A leucine on a target helix sits in the middle of this site, surrounded by greasy side chains from our 63-residue minibinder. The target is a flavin reductase family protein from the Terrabacteria group.

The target: MEKRAIELNRLDLQPFSAFDPDGLLLVVGESVEKANVMTIGWGTFGIMWRKPVVMAMVRPTRYTWEFISEAADFTVNWLSSDKKDALQLCGTASGRDINKFAAAGLHPVQAGKVSSPILEESVLSLECRIIYKDLLRPEQFIDPLLELHYGQKDYHGLFYGEVVAATGTSAFLRKDEKDCTALHAD

The starting binder: MSWKDRLEEYLGPETFEEMARLMREAGLDPKDAKVAIAFMKNLMASGHPTVGARLRETFGPPY

Structure prediction before any mutation:
Amino acid sequence: MEKRAIELNRLDLQPFSAFDPDGLLLVVGESVEKANVMTIGWGTFGIMWRKPVVMAMVRPTRYTWEFISEAADFTVNWLSSDKKDALQLCGTASGRDINKFAAAGLHPVQAGKVSSPILEESVLSLECRIIYKDLLRPEQFIDPLLELHYGQKDYHGLFYGEVVAATGTSAFLRKDEKDCTALHAD
Amino acid sequence: MSWKDRLEEYLGPETFEEMARLMREAGLDPKDAKVAIAFMKNLMASGHPTVGARLRETFGPPY
Repeated sequence: MEKRAIELNRLDLQPFSAFDPDGLLLVVGESVEKANVMTIGWGTFGIMWRKPVVMAMVRPTRYTWEFISEAADFTVNWLSSDKKDALQLCGTASGRDINKFAAAGLHPVQAGKVSSPILEESVLSLECRIIYKDLLRPEQFIDPLLELHYGQKDYHGLFYGEVVAATGTSAFLRKDEKDCTALHAD
Repeated sequence: MSWKDRLEEYLGPETFEEMARLMREAGLDPKDAKVAIAFMKNLMASGHPTVGARLRETFGPPY
């Protein structure tokens, strides 16, 4: 399926099925050669500070923390449904132990606007410039059940990335206008 | 809505009641949120086969 640059005002994302159940791929690095990949199952999209923003959540115990904690950017990458094994691998293995790109059959390529690579195999990639970060503070949990996610007290870091580019298939274009082949049928 | 009502929504009524029974059997107050949270973390860590498994499904890491 052919990918193209998508203007952000045309980008069509479903926030409640994007991360769950399969996850998305977070990629962080200085270059294609110095990058790490990890599956993320939690995050959000929206408008903050009048900017399109992706918030990615990373536990400080993950190898990805060593990349993202001082990074300028990251990318978020969607895979097609037939690549669930790659998502599983990238969510359970550590990049300390193996080269996850190679093991998952993923090919990082240079992004257009950020240092962190995007993935050739993605059906959508978002290039995100980090503009704010924070650490979840358990004293701020209003619902005490949130603590059940943190048995190791590994409260997530929160990384807010301004979306500066999107590349994806037509599945991610808003459907208020379409090029319809039926209009050309005889 | 209280944290207990929300927990019951997450677990379902049968699993929620089993969790409360386990707490009472251990001499713990199931109405005390801090005590309940600690007890549930222990059930997840110890691999309890019903309540712990349901808690891990709902609150454990997704991968």

That leucine is Leu148. Every structure and outcome here is computed by comparing predicted interfaces, and none is measured.

We begin with binder mutations Leu7 to Gln, Lys41 to Arg and Met44 to Glu. Leu7 touches target Leu145, Lys41 pairs with target Glu147, and Met44 covers Leu148. If these go ahead, the start, our working design, is predicted to remain the better binder. No reliable pose emerges. Polar groups against leucines are a plausible cause, though we cannot separate the mutations.

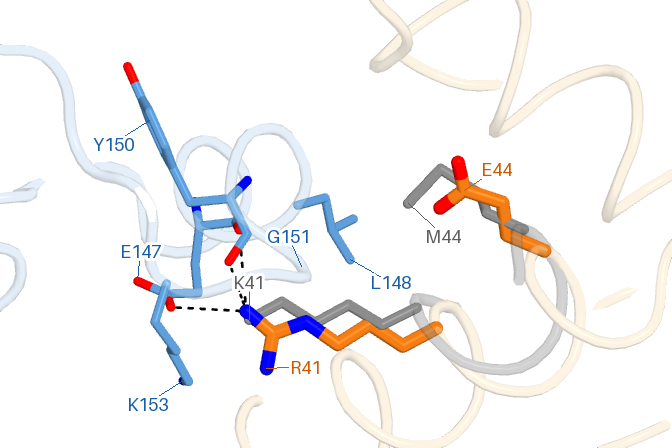
Lys41 to Arg and Met44 to Glu near target Glu147 and Leu148, with old side chains gray, new ones orange and target residues blue. The close-ups each come from a single predicted structure, whose polar contacts are dashed; a bond that most other predictions lack is treated as absent in the text.

Let's talk about Arg6 to His, Tyr10 to Ile and Ile37 to Pro. Arg6 forms a salt bridge with target Asp143, Tyr10 touches Leu145, and Ile37 spans Leu145, Glu147 and Leu148. The combination hurts predicted binding, and the pose becomes uncertain. Proline lacks a backbone hydrogen-bond donor, so it may disrupt the binder's third helix.

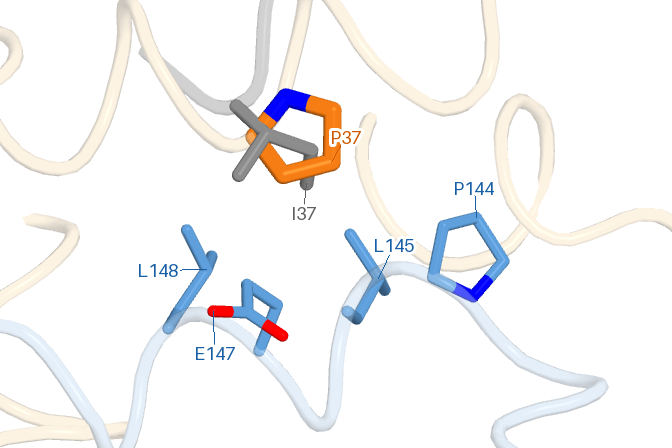
Ile37 to Pro beside target Pro144, Leu145, Glu147 and Leu148.

Next come Ala33 to Arg, Met40 to Phe and Tyr63 to Phe. Ala33 grazes target Pro144, Met40 lies on Leu148, and Tyr63 meets target Thr39 and Gly91. Predicted binding, given these mutations, drops. Without a trustworthy pose, added bulk and the missing hydroxyl are only suspects.

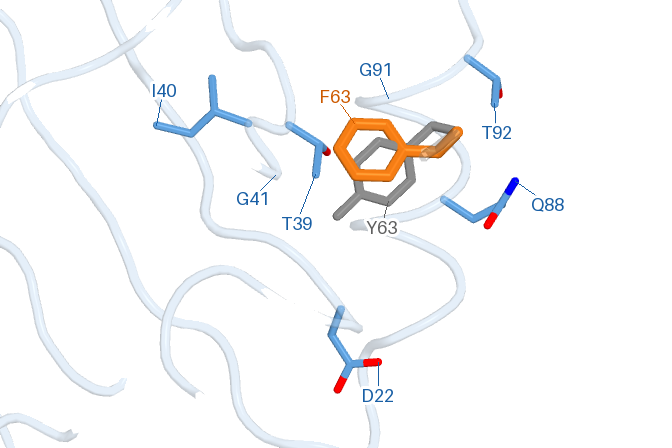
Tyr63 to Phe near target Asp22, Thr39 and Gly91.

Now take Phe59 to Trp. Phe59 rests on target Leu148 and His149, hydrogen bonding to the latter through backbone. Per the model, binding moves neither up nor down appreciably. The larger ring keeps both neighbors and adds packing and a hydrogen bond to Leu145's backbone, but binder Trp3 loses Leu145. Gain and loss may cancel.

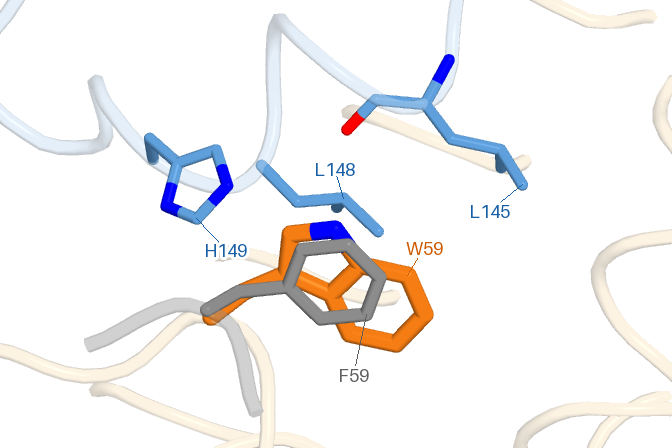
Phe59 to Trp with target Leu145, Leu148 and His149.

Ala33 to Leu enlarges the side chain that skims Pro144. If it goes ahead, the working design is predicted to be roughly matched. Leucine settles against the proline while Trp3 again loses Leu145, perhaps another even trade.

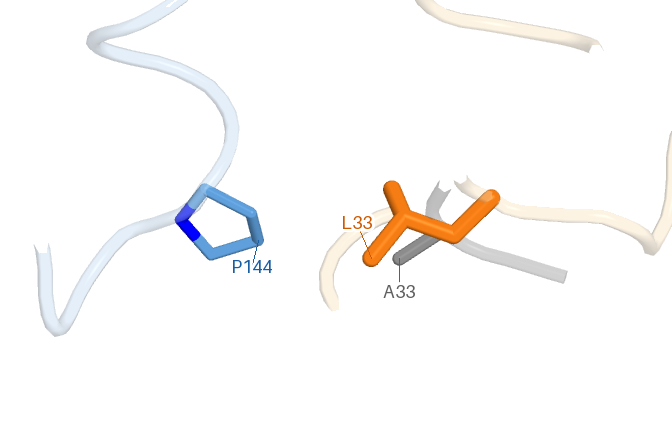
Ala33 to Leu beside target Pro144.

Let's talk about Thr58 to Asn and Tyr63 to Gln. Thr58 brushes His149, and Tyr63 lies against Thr39 and Gly91. The pair hardly changes predicted binding. Asn58 remains marginal and Gln63 only grazes Gly91, but binder Arg6 now packs against Asp143 and Phe59 against Leu145, which may compensate.

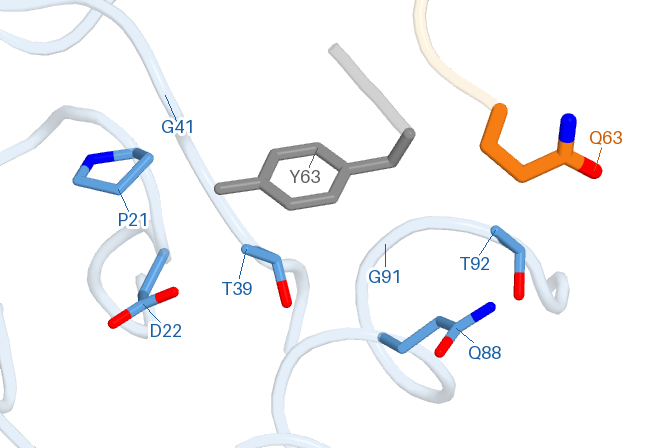
Tyr63 to Gln near target Thr39 and Gly91.

Here is Arg6 to His alone, replacing Asp143's salt-bridge partner. Computed binding, given this mutation, stays about level. Histidine only skims Asp143 and Leu145, while Phe59 picks up Leu145. The bridge looks dispensable, so this mutation alone probably doesn't explain the earlier drop.

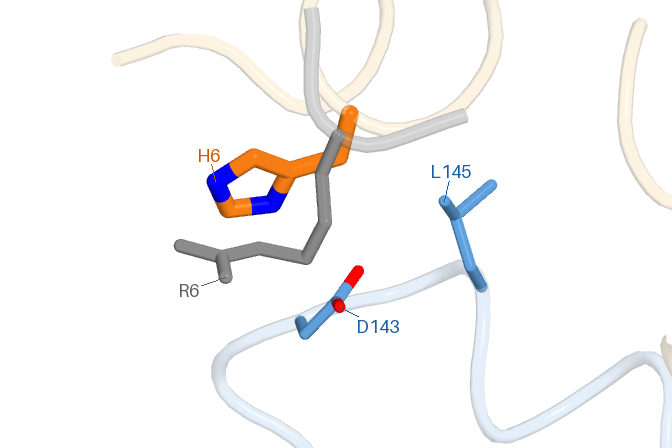
Arg6 to His with target Asp143 and Leu145.

Consider Arg6 to Lys, Ile37 to Val and Phe59 to Tyr, at the Asp143 bridge and on either side of Leu148. Per the model, binding stays about where it was. Lys6 keeps the bridge, Val37 trades Leu145 for Pro144, Tyr59 adds Leu145 but loses the backbone hydrogen bond, and Ala33 closes on Pro144. Similar chemistry seems to do a similar job.

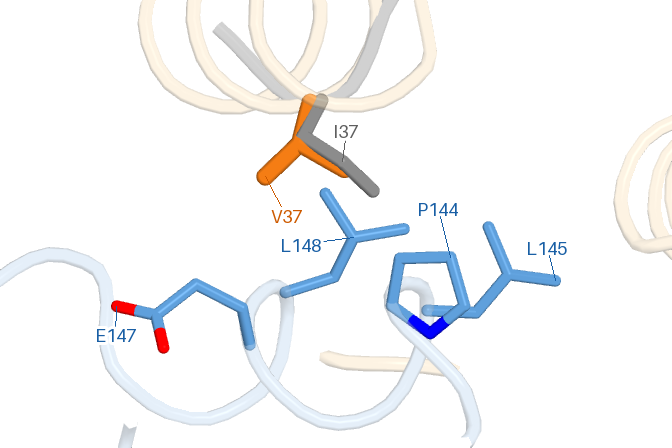
Ile37 to Val among target Pro144, Leu145, Glu147 and Leu148.

Leu7 to Tyr and Phe59 to Asn replace a contact with Leu145 and the ring over Leu148 and His149. If they go ahead, the working design is expected to be the better binder. The model cannot place this variant reliably. Small, polar asparagine may cover the leucine poorly, or tyrosine may crowd position 7.

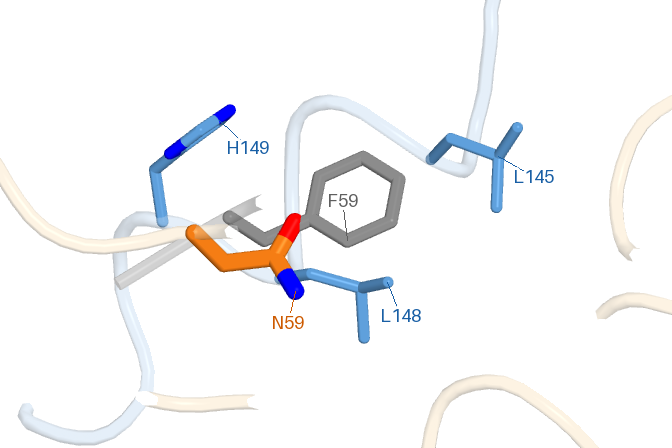
Phe59 to Asn near target Leu145, Leu148 and His149.

Let's talk about Tyr10 to Asn and Phe59 to Met, which remove rings from Leu145 and Leu148 respectively. They hurt predicted binding and leave no dependable pose. Position 59 may need an aromatic, since Trp and Tyr are tolerated, but losing Tyr10 could equally be responsible. We are still working from the start.

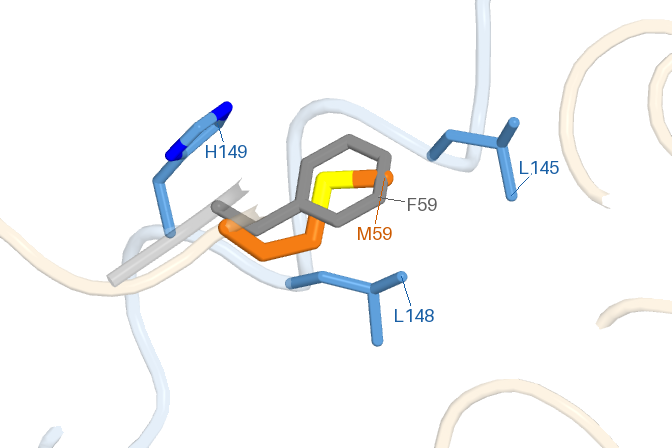
Phe59 to Met near target Leu145, Leu148 and His149.

Pro61 to Asp changes a residue in the binder's tail with no steady target contact. Predicted binding, given this mutation, rises. Asp61 forms a salt bridge with the target's Arg59, and binder Tyr63 gains target Gln88. The charge pair probably anchors the tail, and this becomes the working design.

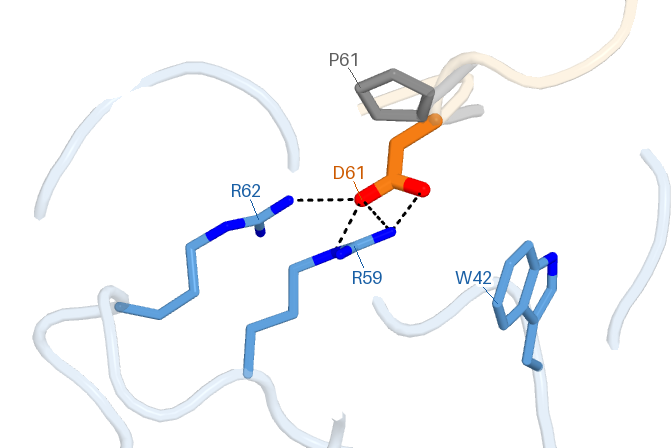
Pro61 to Asp with target Trp42, Arg59 and Arg62.

Now consider Lys41 to His and Tyr63 to Arg. Lys41 bridges to Glu147 and touches target Gly151. Tyr63 here contacts target Asp22, Thr39, Gln88 and Gly91, with backbone hydrogen bonds involving Asp22 and Arg62. Per the model, binding moves downward. His41 swaps the bridge for a hydrogen bond to Glu147's backbone. Arg63 bonds to the backbone of target Pro21 and Asp22 but gives up packing on Asp22, Gln88 and Gly91. That lost packing may matter, although Gln63 was tolerated before the tail gained Asp61.

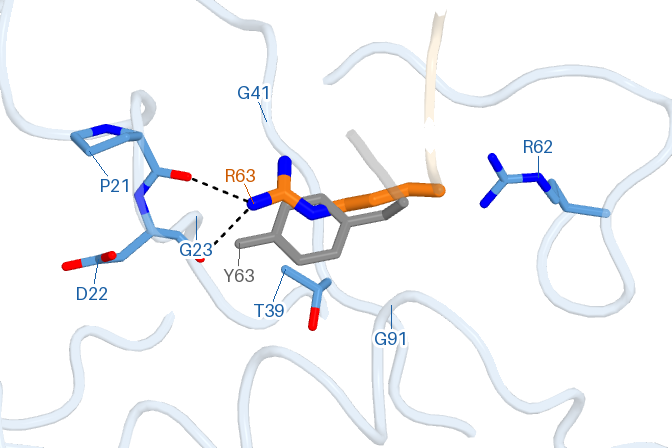
Tyr63 to Arg near target Pro21, Asp22, Thr39 and Arg62.

Take Arg6 to Lys, Ile37 to Tyr and Asp61 to Phe. Arg6 pairs with Asp143, Ile37 now lies on Pro144 and Glu147, and Asp61 pairs with target Arg59. If these go ahead, the working design is predicted to be the better binder by far. No credible pose remains. Lys6 was tolerated earlier, so the likelier causes are crowding at 37 and the lost charge at 61.

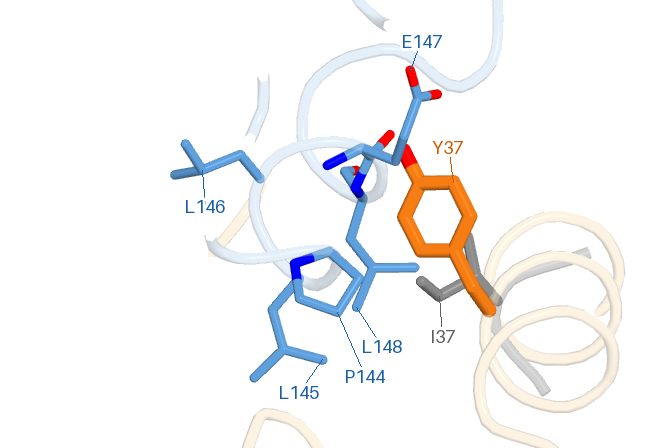
Ile37 to Tyr, laid onto the earlier design's pose, with target Pro144, Leu145, Glu147 and Leu148.

Let's talk about Ala20 to Glu, Lys41 to Gln and Gly60 to Ala. Of these, only Lys41 has steady contacts, with Glu147 and Gly151. Together they help predicted binding, and we carry them forward. Gln41 keeps Gly151 and hydrogen bonds to Glu147's backbone, Glu20 and Ala60 find no steady partner, and Tyr63 loses Gln88. His41 made that backbone bond too, so contacts alone don't explain the gain.

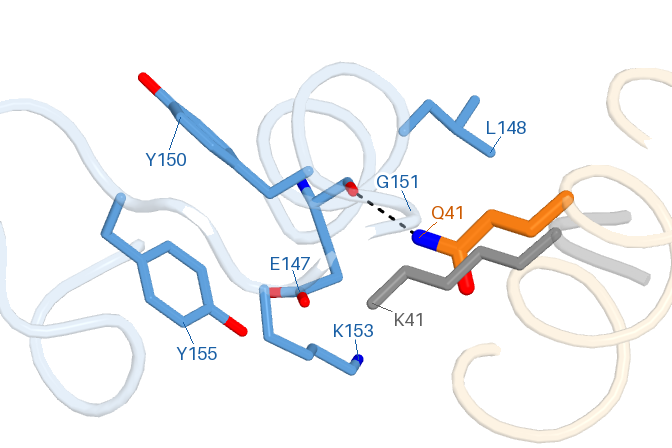
Lys41 to Gln near target Glu147, Leu148 and Gly151.

Then we have Ala33 to Val and Thr58 to Leu. Ala33 by now rests on Pro144, while Thr58 just brushes His149. Predicted binding, given this pair, rises, and both are kept. Val33 and Leu58 make the same contacts as their predecessors. Extra nonpolar surface might help, but Leu33 alone brought no gain, so the cause stays open.

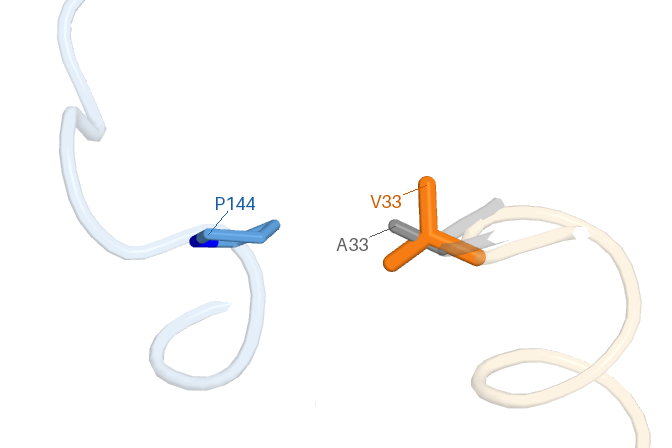
Ala33 to Val beside target Pro144.

This is our best design, with a confidently modelled interface and far better predicted binding than the start. It carries Glu20, Val33, Gln41, Leu58, Ala60 and Asp61.

The final binder: MSWKDRLEEYLGPETFEEMERLMREAGLDPKDVKVAIAFMQNLMASGHPTVGARLRELFADPY

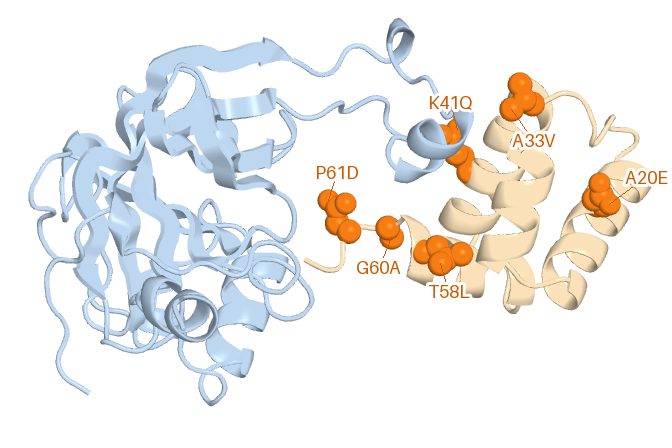
The final complex, with the target pale blue, the binder pale orange and side chains that differ from the start as orange spheres.

So what does this target want? The predictions favor nonpolar cover for its helix: binder Trp3 and Val33 on Pro144, Leu7 and Tyr10 on Leu145, and Ile37, Met40, Met44 and an aromatic at 59 around Leu148. They favor an acid at binder 61 facing target Arg59, the only gain traced to a single mutation. Nearby, Tyr63 ends up hydrogen bonded to the target backbone from Pro21 to Gly23. The salt bridges from binder positions 6 and 41 appear optional, and neutral Gln suits 41.

The predictions disfavor combinations that put polar residues at 7, 10 or 44, put proline or a large ring at 37, or remove the ring at 59 or the acid at 61. Each of those comes bundled with other mutations, so the individual blame remains an inference.